Side-chain choices for an antibody against a four helix bundle protein

The target is a bacterial four helix bundle protein: MRTEKSIVYKKAFDFSVRIVNLHKYLSDEKREYTLGKQVLRSGTSIGANIREGLEGQSRKDFVAKLSIALKEAAETEYWLELLNATEILEERIAKSLLTDVKEIIEILNSIIKTTRNSVDSK

The starting antibody Fv, numbered sequentially along each chain, is: VH: QVELVQSGAEVKKPGESLKISCKGSGYTFTDYDIGWVRQAPGKGLEWMGIIDPVDSSTRYSPSFQGQVTISADKSISTAYLQWSSLKASDTAMYYCARAVSWDTDWYFDYWGQGTLVTVSS VL: DIALTQPASVSGSPGQSITISCTGTSSGLKGNAKISWYQQHPGKAPKLMIYENSKRPSGVSNRFSGSKSGNTASLTISGLQAEDEADYYCSSLDLFLYELVFGGGTKLTVL

This is the structural model for those sequences.
């Protein structure tokens, strides 16, 4: 029923939902607007780039879009670590979000590696 | 007709291991997550965790993280809940339930009949 | 980390309408959360009665209705019948923590 590609897209979409709610929390409870905007953009861009890659016409275009998603995920990881290190975001919450984004990173890396091998063997 | 059939009641001693099962039928097992819910005698419902049977990815309630293991074998449409060392406080009814989790809402539309676990010395 | 508070018990007579409340106690992201309601008769598994605040699954009587306003959800049972005597639980997914929470449950007694 579901492929590895559809699995990572679902995880990225669910993560984007969490990031939107993180942004609301930072704004409403912590009055943190600047870092909240940064993490919102990068965190929601992960799923957007995966979706664009799934609609692409070639395996090379797909890899390019997933590589952008991977970069956005790494940036999101940085913002979450910064929010925790500055005590704006408590450790339990930050750890939970970091676990999710790290899982997405691992899956993206696996898909990119597999797809590159398929392209190269032809 | 969707069914979730759980393994039978268990009577155990503290320190023993246990693995209980939940078998789904009447639907495509990999289309839905499976959740586990605990209900201690005379108490309310407690969410324990949820598993996606496609890749076995799991999410646990903080109260149960590290206390139990949730797993699935999609080839036989079965989810599991496992303890490595039972405590008397693990005495409870344990339900599995089919989760609808495609949206920003999780709810359990079909439930197993429950497995009563009794842990006493 | 308490999130959903319900009254311990409510009671009503056959034919009356009753309402069971479910109030969030957490701050943060609860405003967009959806509420589900479960009915549990003694010795039986819970049954989904309401999902997405107000939707009824197929086979659930239209005597059961749900609503949510702000931080409080309500389950209303009209035309109360003896078989409605049960425990009722609300639940919600915390969209920030991604943790499912049940309320403490409400025992409905039909007099």
């Amino acid at each position: 029923m579901r492929t590895e590609k559809s699995i990572v897209y679902k995880k990225a979409f669910d993560f984007s939902v969490r990031i939107v709610n993180l942004h609301k929390y930072l704004s409403d409870e912590k009055r943190e607007y600047t870092l909240g905007k940064q993490v919102l953009r990068s965190g929601t861009s992960i799923g957007a780039n995966i979706r664009e890659g799934l609609e692409g016409q070639s395996r090379k275009d797909f890899v390019a879009k997933l590589s952008i998603a991977l970069k956005e995920a790494a940036e999101t990881e940085y913002w979450l670590e910064l929010l925790n290190a500055t005590e704006i975001l408590e450790e339990r919450i930050a750890k939970s979000l970091l676990t999710d984004v790290k899982e997405i990173i691992e899956i993206l890396n696996s898909i990119i590696k597999t797809t590159r091998n398929s392209v190269d063997s032809k | 007709q969707v069914e979730l059939v759980q393994s039978g009641a268990e009577v155990k001693k503290p320190g023993e291991s246990l693995k209980i099962s939940c078998k789904g039928s009447g639907y495509t097992f990999t289309d839905y997550d499976i959740g586990w819910v605990r209900q201690a005698p005379g108490k309310g419902l407690e969410w324990m965790g949820i598993i996606d049977p496609v890749d076995s990815s799991t999410r646990y309630s903080p109260s149960f993280q590290g206390q139990v293991t949730i797993s699935a074998d999609k080839s036989i449409s079965t989810a599991y809940l496992q303890w490595s060392s039972l405590k008397a406080s693990d005495t409870a009814m344990y339900y599995c339930a089919r989760a609808v989790s495609w949206d920003t809402d999780w709810y359990f539309d079909y439930w197993g009949q429950g497995t009563l676990v009794t842990v006493s010395s | 980390d308490i999130a959903l508070t319900q009254p311990a018990s409510v009671s009503g007579s056959p034919g009356q309408s009753i309402t069971i409340s479910c109030t969030g106690t957490s701050s943060g992201l609860k405003g967009n959360a959806k509420i589900s309601w479960y009915q549990q008769h003694p010795g039986k598994a819970p049954k989904l009665m309401i999902y997405e605040n107000s939707k009824r699954p197929s086979g659930v009587s239209n005597r059961f209705s749900g609503s949510k306003s702000g931080n409080t959800a309500s389950l209303t049972i009209s035309g109360l019948q003896a078989e409605d005597e049960a425990d009722y639980y609300c639940s919600s997914l915390d969209l920030f923590l991604y943790e499912l929470v049940f309320g403490g449950g409400t025992k409905l007694t039909v007099l």

Every structure and outcome here is a computed prediction, untested by experiment.

What does VH D31I/VL L95I do to the starting design?

Result: A large predicted loss, so the start remains the incumbent, the best design so far. Originally, VH D31 grazes target M1 and VL L95 rests against target V17 and N21. The variant cannot be placed reliably, and neither edit can be blamed alone.

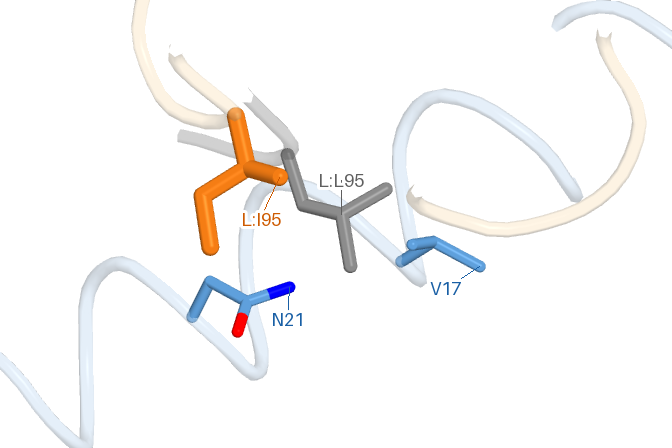
VL L95I beside target V17 and N21, with the old side chain gray, the new one orange and target residues blue. The close-ups each come from a single predicted structure, whose polar contacts are dashed; the discussion ignores those that don't recur across predictions.

How does VL N32Y fare?

Result: It brings a predicted loss and is dropped. This CDR-L1 asparagine only brushes target K24. A tyrosine may be too bulky there, but without a dependable pose the cause stays open.

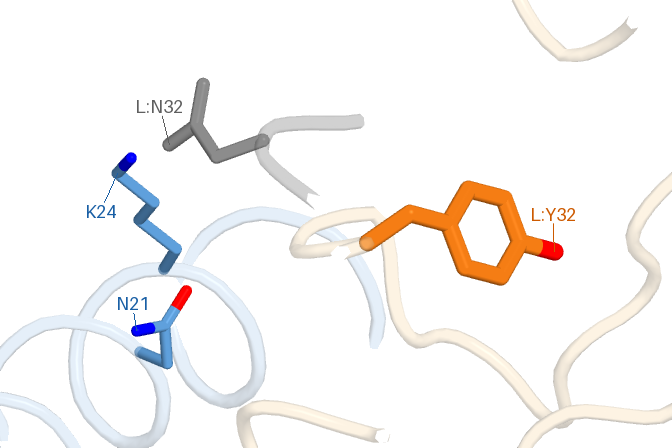
VL N32Y laid onto the earlier design's pose, with target N21 and K24.

What follows from VL F96L?

Result: A predicted gain makes this the incumbent. Leucine keeps the backbone hydrogen bond to target R18 and the packing against target Y25 and I93, though contact with target L22 lapses. Elsewhere, VH D55 no longer sits near the like-charged target E103. A smaller hydrophobic side chain may settle more easily into this patch.

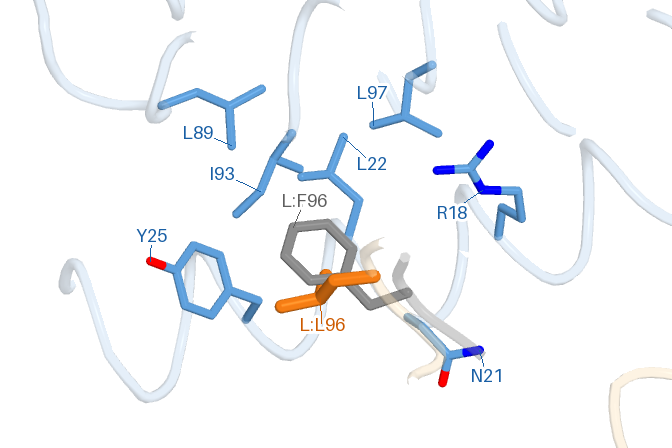
VL F96L among target R18, N21, L22, Y25, L89, I93 and L97.

What about the neighbouring edit VL L97A?

Result: There is no clear predicted change, and leucine stays. Its packing against target R92 and I93 gives way to glancing contacts, while VL L96 reaches target L22 and VH D55 again approaches target E103. The leucine's bulk appears dispensable.

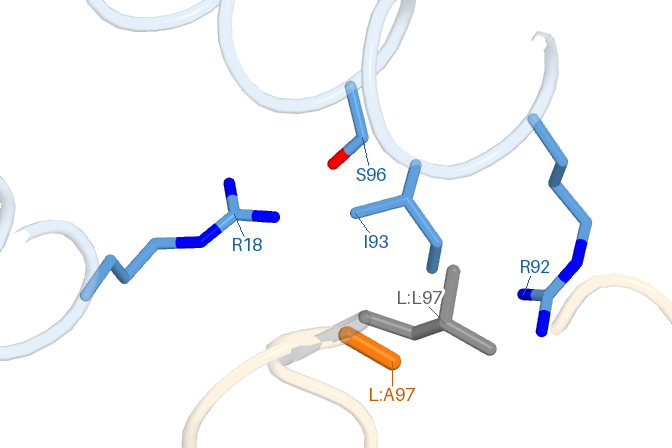
VL L97A with target R18, R92, I93 and S96.

How does the incumbent respond to VH R59T?

Result: The predicted loss is large, so arginine is retained. It forms a salt bridge with target D100 despite lying near the positive target R18. Short, neutral threonine cannot replace that bridge, which may explain why the variant has no trustworthy pose.

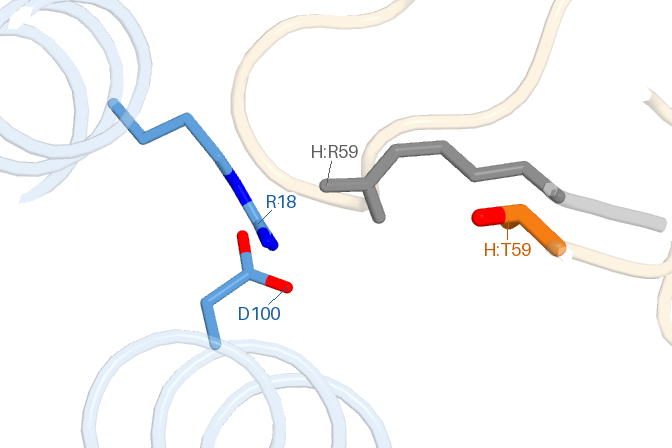
VH R59T with target R18 and D100.

What happens with VH D103A?

Result: The edit gives a predicted gain and is carried forward. Aspartate in this CDR-H3 position skims target D14, whereas alanine packs against target V17, and VH W102 now meets target F13. Removing an acid beside another acid plausibly helps the loop lie against this hydrophobic stretch of helix.

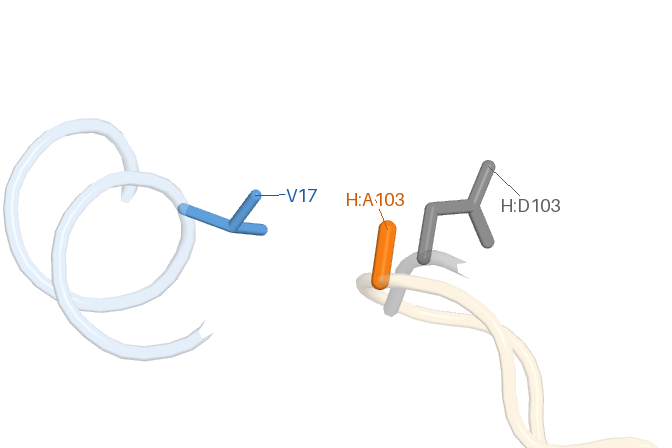
VH D103A beside target V17.

Where does VL L95R lead?

Result: To a predicted loss, leaving the incumbent in place. Both side chains lie against target N21, and VH A103 adds contact with target D14. The contacts do not explain the decline.

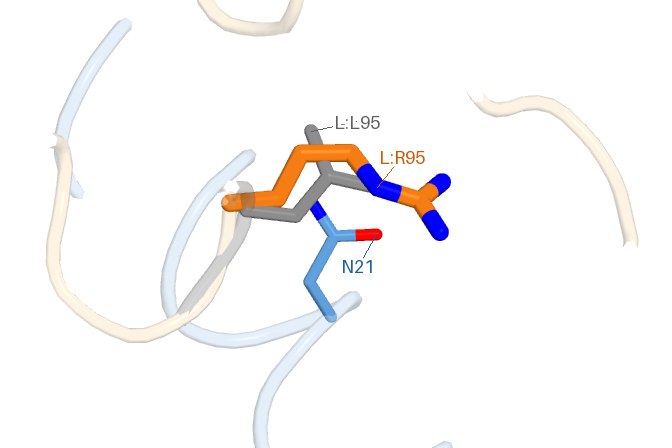
VL L95R beside target N21.

What is the effect of VH W102Y?

Result: The prediction is roughly level, and the edit is not adopted. Tryptophan leans on target F13, while tyrosine finds no lasting partner, suggesting that this aromatic contact contributes little.

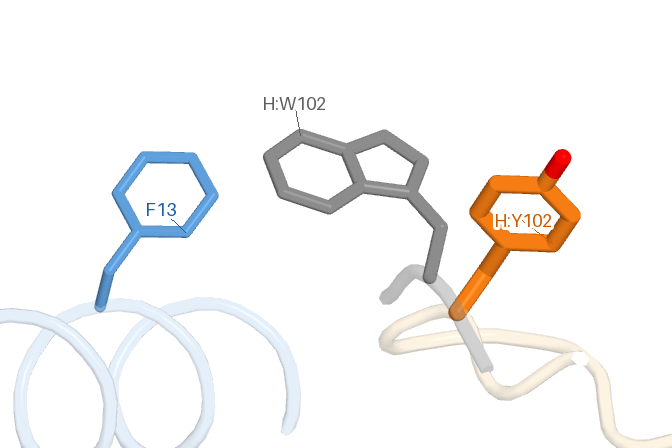
VH W102Y with target F13.

How does the pair VH S57Y/VH R59W compare?

Result: A large predicted loss rules it out. In the incumbent, VH S57 hydrogen-bonds to target K11 and VH R59 pairs with target D100. With bulky aromatics in their place, no reliable pose emerges. Losing the arginine could suffice, as VH R59T suggests, so the tyrosine's own effect is unknown.

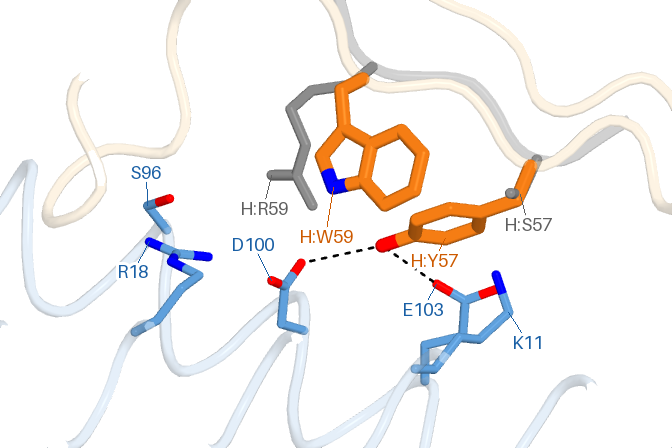
VH S57Y/VH R59W with target K11, R18, S96, D100 and E103.

What comes of VL L96P?

Result: Leucine stays, since proline causes a large predicted loss. The backbone bond to target R18 and packing against target Y25 and I93 persist, but VH V54 parts from target I7 and VH W102 from target F13. Proline's constrained backbone may alter how the whole Fv sits.

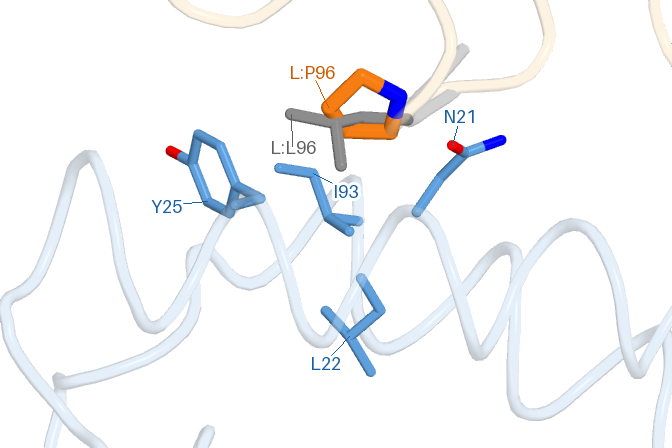
VL L96P with target N21, L22, Y25 and I93.

How does VH W102F/VH A103V perform?

Result: It shows a predicted loss and is set aside. Valine touches target D14 as well as V17, but phenylalanine does not hold the tryptophan's contact with target F13, and VH V54 leaves target I7. Branched valine may crowd the loop, although its effect is not isolated.

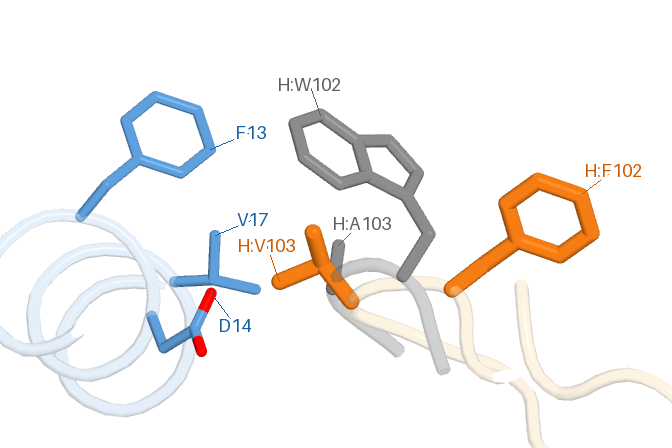
VH W102F/VH A103V with target F13, D14 and V17.

What does VL L97H/VL E99D bring?

Result: The incumbent stands, as the pair produces a large predicted loss. Histidine still lies against target R92 and I93, and aspartate keeps the salt bridge to that arginine. However, the pose shifts, the backbone hydrogen bond from VL 97 to target S96 disappears, and VH W102 loses target F13. The shorter acid might pull the loop out of position, but either edit could be responsible.

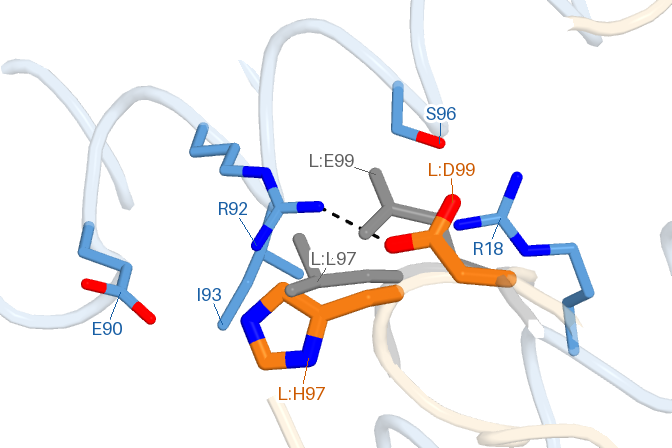
VL L97H/VL E99D with target R18, E90, R92, I93 and S96.

And what of VL L96D?

Result: The variant is discarded after a large predicted loss, and its placement is uncertain. Leucine covers target Y25 and I93, and burying a charge against those side chains would probably be costly.

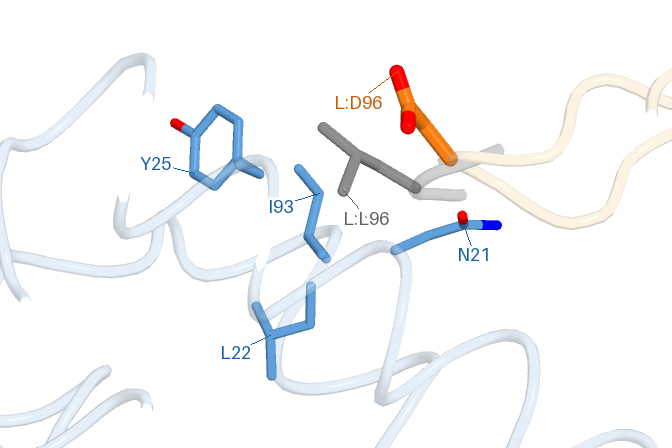
VL L96D with target N21, L22, Y25 and I93.

How does VH W102T/VL Y98R turn out?

Result: With a large predicted gain, it becomes the incumbent. Tyrosine at VL 98 rests against target R18. Arginine keeps that contact and adds packing and a salt bridge with target D14, despite the positive target K10 nearby. Threonine at VH 102 gives up target F13 and has no stable contact. VL L96 gains target N21, while VH V54 loses target I7 and VL L97 its backbone bond to target S96. The new salt bridge is a plausible cause, but neither edit is tried alone.

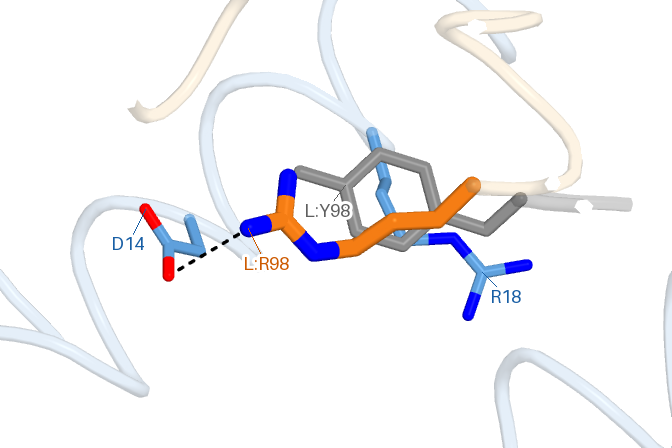
VL Y98R with target D14 and R18.

The best design overall carries VH W102T/VH D103A/VL F96L/VL Y98R, with a large predicted gain over the start and a confidently modelled interface: VH: QVELVQSGAEVKKPGESLKISCKGSGYTFTDYDIGWVRQAPGKGLEWMGIIDPVDSSTRYSPSFQGQVTISADKSISTAYLQWSSLKASDTAMYYCARAVSTATDWYFDYWGQGTLVTVSS VL: DIALTQPASVSGSPGQSITISCTGTSSGLKGNAKISWYQQHPGKAPKLMIYENSKRPSGVSNRFSGSKSGNTASLTISGLQAEDEADYYCSSLDLLLRELVFGGGTKLTVL

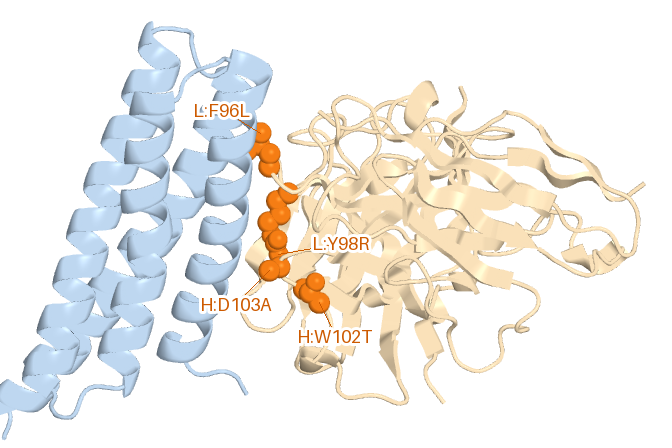
The whole final complex, with the target pale blue, the binder pale orange and side chains that differ from the start as orange spheres.

Against this target, the predictions favor hydrophobic packing flanked by matched charges. CDR-L3 supplies much of the packing: leucine at VL 95 meets target N21, and leucine at VL 96 covers target L22, Y25 and I93 while making a backbone hydrogen bond to target R18. VL 97 accepts leucine or alanine. Alongside them, the best design pairs VL R98 with target D14, and VL E99 and framework VL D1 with target R92.

In CDR-H2, the favored arrangement keeps VH R59 opposite target D100. It also retains the salt bridges from VH D52 and D55 to target R2 and K11, respectively, and the hydrogen bond from VH S57, though none of these is probed alone. In CDR-H3, small, neutral alanine suits VH 103 beside target F13 and D14, and VH 102 need not be aromatic.

The predictions disfavor aspartate or proline at VL 96, arginine at VL 95, tyrosine at VL 32, aspartate at VH 103 and giving up the arginine at VH 59.